# Designing a nanobody against a bacterial DUF1834 family protein

The target was a bacterial DUF1834 family protein, or possibly one domain of it: MKKRDDIQRICASLRDVVNPLFEGEAKVYYGPEIAKSKEPEVLRLRRQRAHFYWVAVPLGSFSFWELHAGAVVNPDTLRVRLGIHCLASARPACEAFESLKTLCRAQGLEAYYSEAAGESQYVSSEYLAEGPEAVRSIAAGLYKLYDLATKSLFVA

The starting binder was a 117-residue nanobody (VHH): DVQLVESGGGVVQPGGSLRLSCVASGYPVSEFVLGWYRQAPGKEREKVAHIYPSGRTSYADSAKGRFTISRDESKNTVYLQMNSLRPEDTAAYYCRAVSTNTAYNYWGQGTLVTVSS

Predicted starting complex, target first:
Amino acid sequence: MKKRDDIQRICASLRDVVNPLFEGEAKVYYGPEIAKSKEPEVLRLRRQRAHFYWVAVPLGSFSFWELHAGAVVNPDTLRVRLGIHCLASARPACEAFESLKTLCRAQGLEAYYSEAAGESQYVSSEYLAEGPEAVRSIAAGLYKLYDLATKSLFVA
Amino acid sequence: DVQLVESGGGVVQPGGSLRLSCVASGYPVSEFVLGWYRQAPGKEREKVAHIYPSGRTSYADSAKGRFTISRDESKNTVYLQMNSLRPEDTAAYYCRAVSTNTAYNYWGQGTLVTVSS
């Protein structure tokens, strides 16, 4: 089986497991669906994130390109990286991201920054996406990041 | 391990009401996305309603305005109040729970609802 077919299967499996957790709760964006969209905001994101191997949930009042919890599939290793991602040029999102980073460190999670992409990232875990158990673990991890961030960002 | 037991199905006349119950064992219902699904003979299983840990709800178009999903954490139970029942609501109704900790899906064995004149 070709690596592209394997990645598409992983992403489809993630959709089937992620959708039940978030439907009616939060908007979930899938790379393949975004790749087909003609909306101006989505077209701009496509140029910046031109791969079909991710799932994202926007956090707070920010757009998904400003601040989101996400899972990204590495096309070479089939590993999936869970994290919170912030576009560095979006100042209010970066400030929110810094407070989330502190909270995530208190939970024993690890943060990364990519200067080359102009993005800040917070990575909670990496998974090898093989089998339904691993896919479920990734989806549950995405929900936990969303829940943690939502409670932090909406605290009165 | 999680088990879901539905009850409250039966035979009712059109315009009648039923309240379905689904008792969960193992973990608190607040840790799940909870839902009701139904399957009429010869048809695919379809969503009726969900209730999320936040308390938000969502409904299929066919259920909106007539059915209400709710939960009682003290009894670890999720309910479906079905009002203004129609013959097309005749189906086996299934409780579903999706763990927010593991993303695993649990299904009950179903309870039959028959709406006939």

The site had three parts on the target: a helical patch carrying P20 and L21, a loop of E23, G24 and E25, and a helical stretch running from R136 past Y143. At the start, the binder's V33, R96 and V98 rested on the first patch. Its K47, H50 and Y52 met the loop, with K47 forming a salt bridge to E23, while T100, A103 and Y104 lay along the helical stretch. Residues are numbered sequentially along each chain, not by an antibody scheme.

None of these binders was made or assayed, and every structure and binding effect is a prediction. Each design was built on the best design so far and compared with it. Replacements always refer to the binder.

## The binding loops around P20, L21 and R136

Design 1 carried Y52→F/S54→F/N101→S, and its predicted affinity worsened. Binder Y52 had packed along the target's E23–E25 loop and hydrogen-bonded to the backbone of E23, whereas S54 and N101 had only grazed the target. The variant could not be placed with confidence. Phenylalanine lacks tyrosine's hydroxyl and is much bulkier than serine, so a lost bond or crowding may have contributed. The starting design was retained.

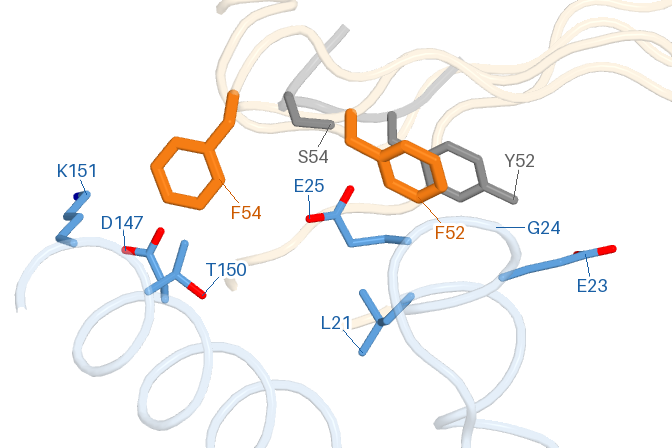
Y52→F and S54→F near target E23, G24, E25 and D147, with old side chains in gray, new ones in orange and target residues in blue. Throughout, dashed lines are the polar contacts of just the one model drawn; the discussion ignores those that don't recur across predictions.

Under R96→I/Y104→F, design 2 was predicted to bind far worse. Binder R96 had lain against target P20, and Y104 against R136. Both replacements removed polar groups, and the first also introduced a branch close to the backbone. No reliable pose emerged to show which change mattered, and neither was kept.

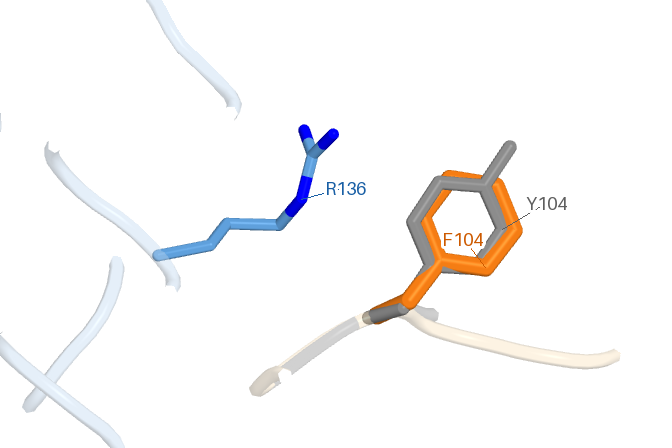
Y104→F beside target R136.

Bearing V98→I, design 3 was expected to bind more strongly. The isoleucine packed against target P20 and L21, just as the valine had. Its extra carbon probably filled the space over these nonpolar residues more snugly while preserving valine's branched shape. This became the best design so far.

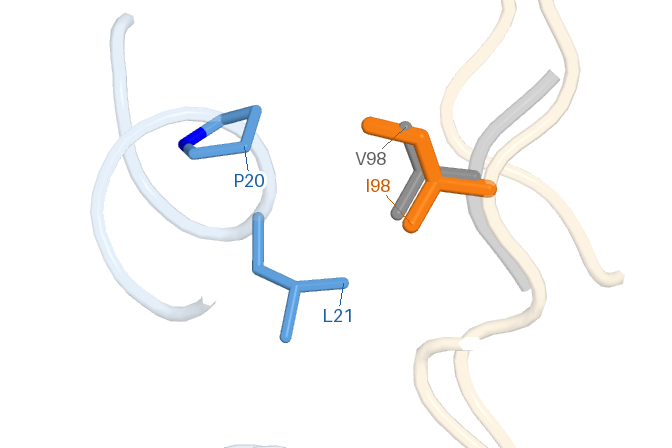
V98→I against target P20 and L21.

Design 4 combined S58→N/I98→V/A103→V, and the computed affinity fell sharply. Binder S58 had sat at the edge of target E23 and G24, and A103 against R136. The variant had no dependable pose. Returning to valine at 98 undid the previous gain, but the two larger side chains elsewhere may have added to the loss. Design 3 stood.

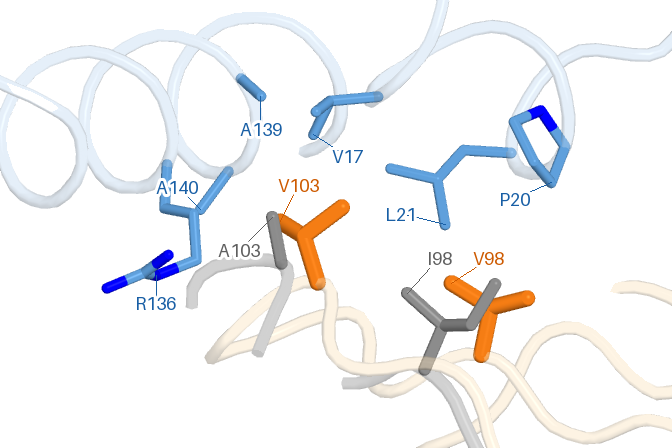
A103→V and I98→V near target V17, P20, L21 and R136.

With R96→S, design 5 maintained about the same predicted affinity. The serine made no lasting contact with the target, so the arginine's packing on P20 appeared dispensable. This suggested that losing the arginine was not by itself the explanation for design 2. With no gain, R96 stayed.

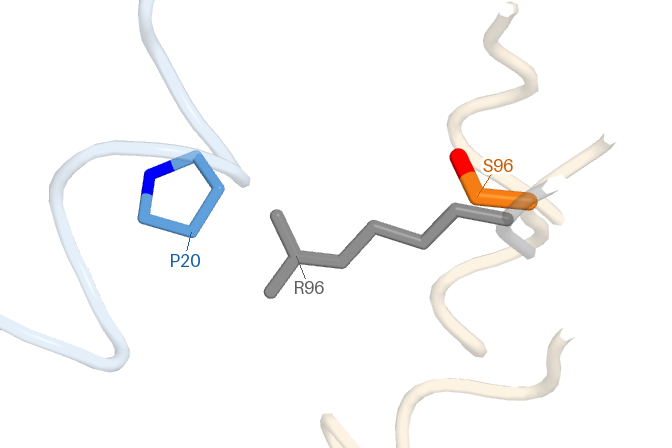
R96→S near target P20.

Under T102→P, modelled binding in design 6 was far worse. Binder T102 had only brushed target R136 and A140, yet the variant could not be positioned reliably. Proline restricts the backbone and removes its amide hydrogen, so it may have distorted CDR3, the loop that also carried I98 and T100. Threonine was retained.

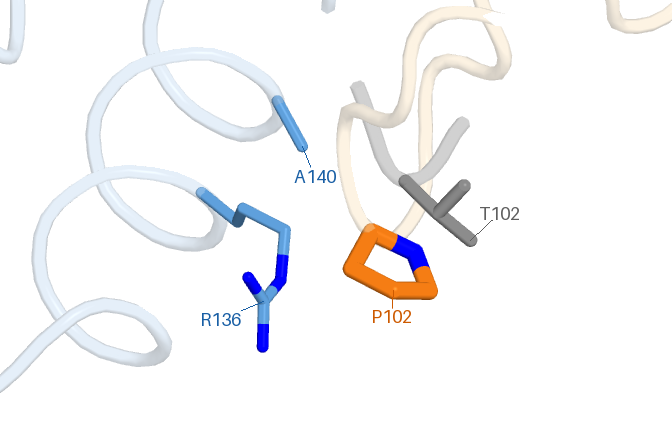
T102→P beside target R136 and A140.

## CDR2 and the E23–E25 loop

Bearing Y52→G/P53→G/Y104→L, design 7 was predicted to bind more strongly. Position 52 gave up its packing and hydrogen bond on the target loop, keeping just a light touch on E25. In exchange, the backbone of G53 hydrogen-bonded to target E25 and Y143, where proline had hardly reached Y143. Binder H50 gained a bond to the E23 backbone, and R56 one to Y146. L104 packed on R136, as the tyrosine had.

The two glycines plausibly let CDR2 settle closer and use its backbone for binding, although no replacement was tested alone. All three were carried forward in the new best design so far.

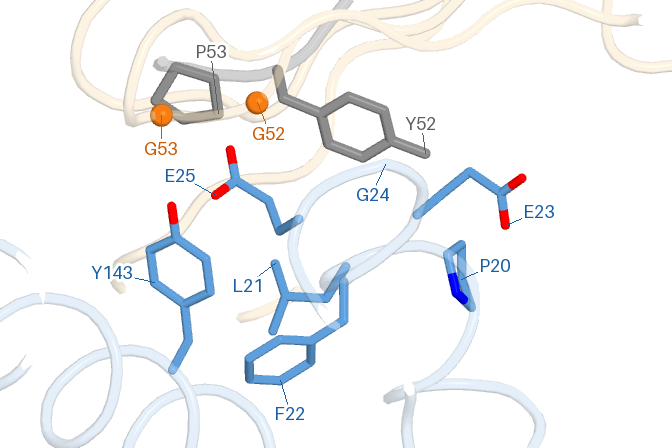
Y52→G and P53→G near target E23, G24, E25 and Y143.

Design 8 introduced G52→F/A103→V, and its expected affinity was lower. Binder F52 packed on target G24 and E25, while V103 reached beyond R136 to V17, L21, A139 and A140. Binder S58 and T102 also gained hydrogen bonds. However, the salt bridge from K47 to target E23 disappeared, along with the bonds from S54 to E25 and from R56 to Y146. The added bulk may have shifted the binder enough to cost more than the new packing supplied. Design 7 stood.

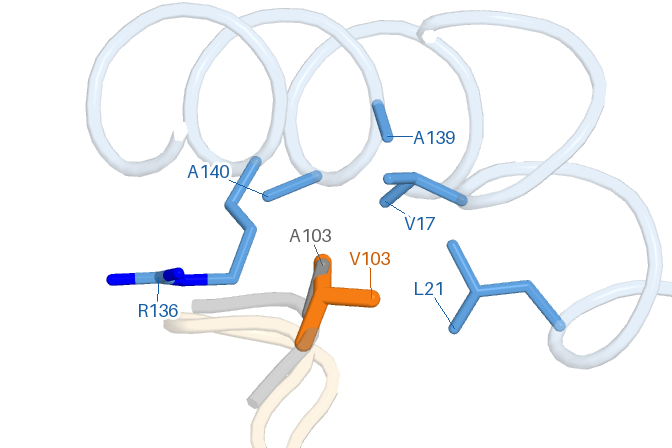
A103→V among target V17, L21, R136, A139 and A140.

## The R136–Y143 stretch and the neighbouring loop

With T100→P, the predicted affinity of design 9 worsened. The proline still packed on target Y143, but binder G53 lost its backbone bond to that tyrosine, and H50 lost its bond to the E23 backbone. A constraint in CDR3 thus seemed to disturb how CDR2 sat. The proline was discarded.

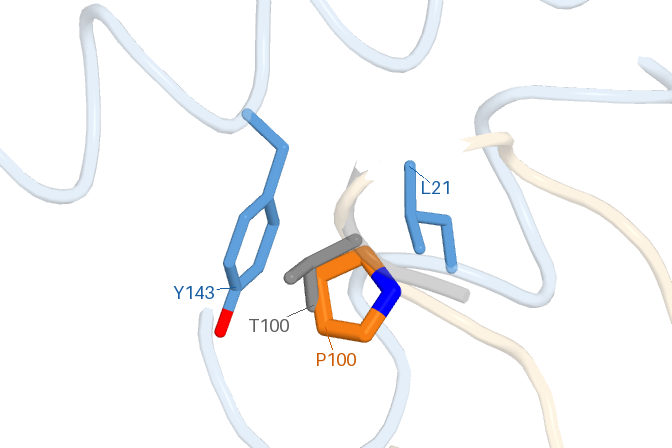
T100→P near target L21 and Y143.

Under S54→N/S99→F/A103→D, design 10 was computed to bind far worse. Binder S54 had hydrogen-bonded to target E25, S99 had skimmed L21, and A103 had rested on R136. No trustworthy pose was found. An aspartate might have paired with R136, but design 8 had shown that position 103 also faced nonpolar residues, where burying a charge would be costly. The large ring at 99 was another possible cause, and none of the three was kept.

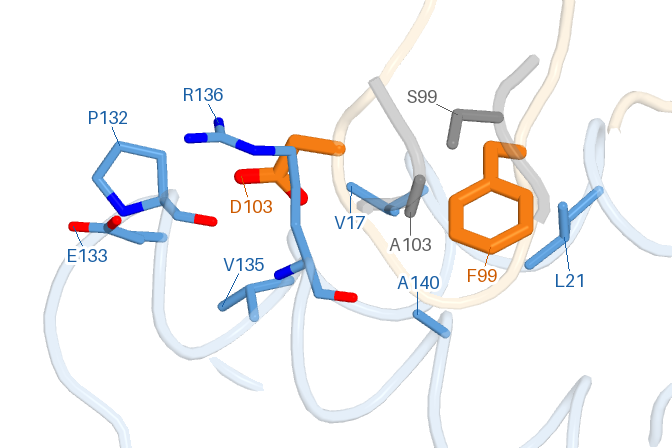
A103→D and S99→F laid onto the earlier design's pose, near target V17, L21, R136 and A140.

Bearing G52→Y/I98→V/L104→Y, design 11 was expected to bind much less strongly. These reversions put a ring back beside target E25, shortened the side chain on P20 and L21, and restored tyrosine at R136. The pose became uncertain. Only G53 now differed from the starting sequence, so that glycine apparently could not sustain the gains alone. Design 7 remained the best design so far.

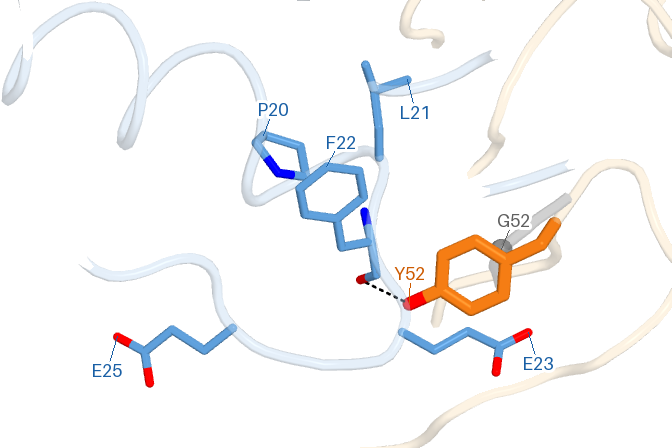
G52→Y near target L21, F22, E23 and E25.

Design 12 paired S58→T/T100→M, and its predicted affinity rose greatly. Where serine had barely met the target loop, T58 packed on G24 and E25 and hydrogen-bonded to the E23 backbone. M100 kept the contact with target Y143, and its long, flexible, sulfur-containing side chain was a plausible match for an aromatic ring.

The polar contacts also rearranged. Binder Y37 gained a hydrogen bond to target E23, K47 traded its salt bridge for a bond to the E23 backbone, and H50 moved its backbone bond from E23 to F22. Binder S54 released E25. The credit could not be divided between the replacements, and both were carried forward in the new best design so far.

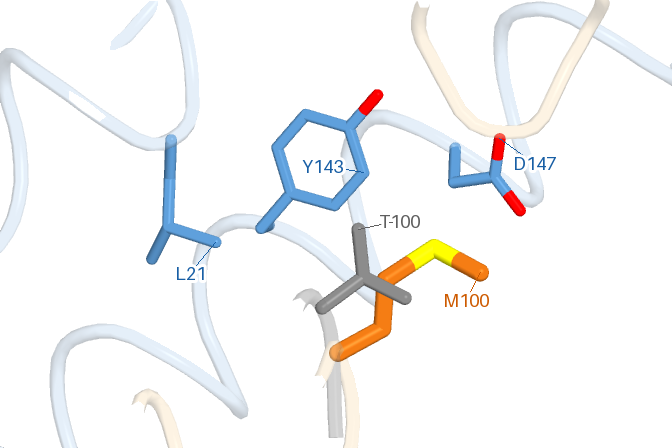
T100→M near target L21, Y143 and D147.

With L104→W, design 13 had essentially unchanged predicted affinity. Tryptophan packed on target R136, as leucine had. The larger ring brought no new partner, which suggested that this position had room to spare but little more to offer. Leucine stayed.

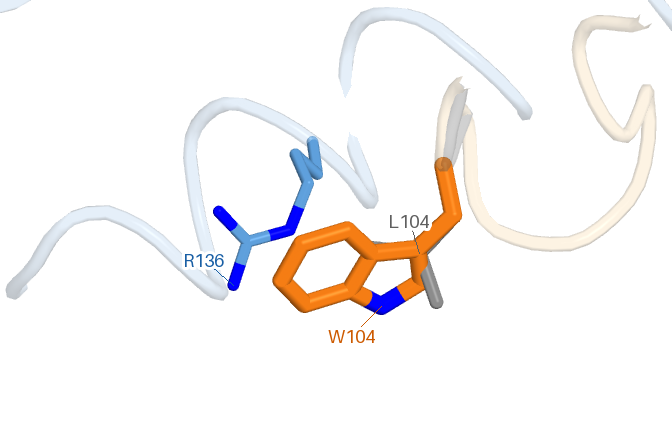
L104→W beside target R136.

## H50, R56 and T58 along the target backbone

Under H50→R/G52→F/I98→F, modelled binding in design 14 was far worse. Binder H50 had hydrogen-bonded to target E25 and to the backbone of L21 and F22. Arginine might seem suited to an acidic loop, but it was unlikely to reproduce the geometry of the compact histidine. The new rings at 52 and 98 could also have crowded E25 and the P20–L21 patch. Without a credible pose, these possibilities stayed unresolved, and design 12 stood.

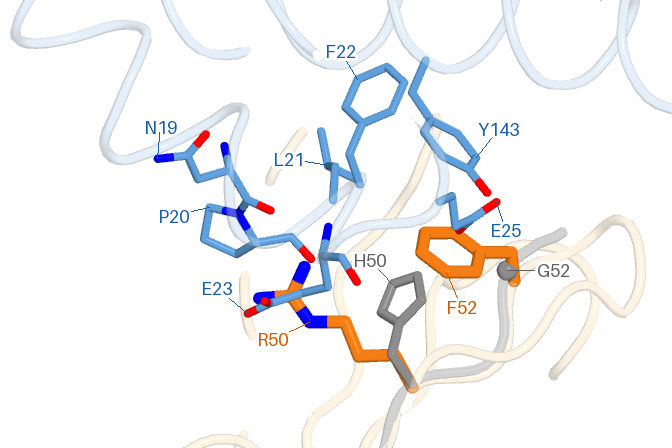
H50→R and G52→F laid onto the earlier design's pose, near target L21, F22, E23 and E25.

Bearing H50→M/R56→F/M100→E, design 15 was predicted to bind much less strongly. The replacements removed H50's polar ring and the arginine at 56, which had bonded to target Y146 and the E25 backbone. They also put a negative charge by Y143, near the acidic D147. Any of these could have hurt, and the binder had no well-defined position on the target. None was kept.

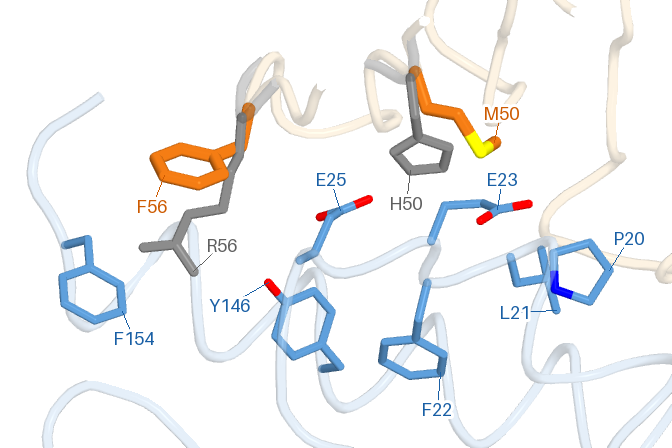
H50→M and R56→F laid onto the earlier design's pose, near target F22, E23, E25 and Y146.

Design 16 carried T58→L, and its computed affinity was neither clearly raised nor lowered. Leucine kept the packing on target G24 and E25 but lost threonine's hydrogen bond. Binder K47 returned from the E23 backbone to its salt bridge, and H50 lost its bond to F22. The hydroxyl at 58 therefore seemed optional, perhaps because packing and the restored salt bridge compensated. Threonine was retained.

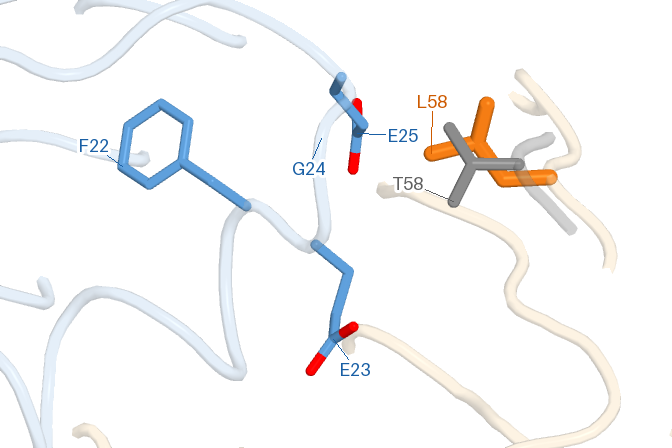
T58→L beside target E23, G24 and E25.

## The whole interface

The best design overall was design 12, which carried Y52→G/P53→G/S58→T/V98→I/T100→M/Y104→L. Its interface was modelled with confidence, and it was predicted to bind far better than the starting nanobody.

Its sequence was: DVQLVESGGGVVQPGGSLRLSCVASGYPVSEFVLGWYRQAPGKEREKVAHIGGSGRTTYADSAKGRFTISRDESKNTVYLQMNSLRPEDTAAYYCRAISMNTALNYWGQGTLVTVSS

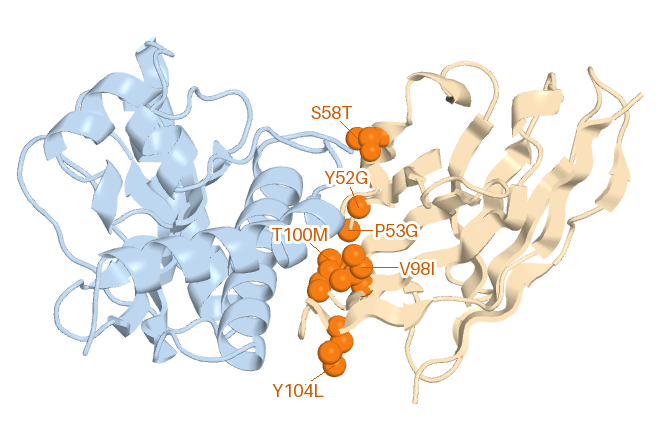
The final complex, with the target in pale blue, the binder in pale orange and the side chains that differ from the start as orange spheres.

## What this target wants from a binder

The predictions favored medium-sized nonpolar side chains over the target's helices. Isoleucine at binder position 98, on P20 and L21, was the only gain traced to a single replacement. V33 packed on L21 and Y143, and methionine at 100 lay on Y143, though its benefit was seen only together with T58.

Along the target's L21–E25 segment, the predictions favored hydrogen bonding, much of it to the backbone. Binder Y37, K47, H50, R56 and T58 supplied it, with R56 also reaching Y146. Glycines at 52 and 53 accompanied this arrangement, while S54 and N101 bonded to target D147 and K144. There was some latitude: position 58 accepted threonine or leucine, 104 leucine or tryptophan, and 96 arginine or serine.

The clearest thing to avoid was proline at 100 or 102. Designs that restored a ring at 52, replaced H50, or put valine or aspartate at 103 were also predicted to bind less well, though each carried other replacements too. Extra contacts were no guarantee of better predicted binding, so added bulk was best judged by what happened to the surrounding hydrogen bonds.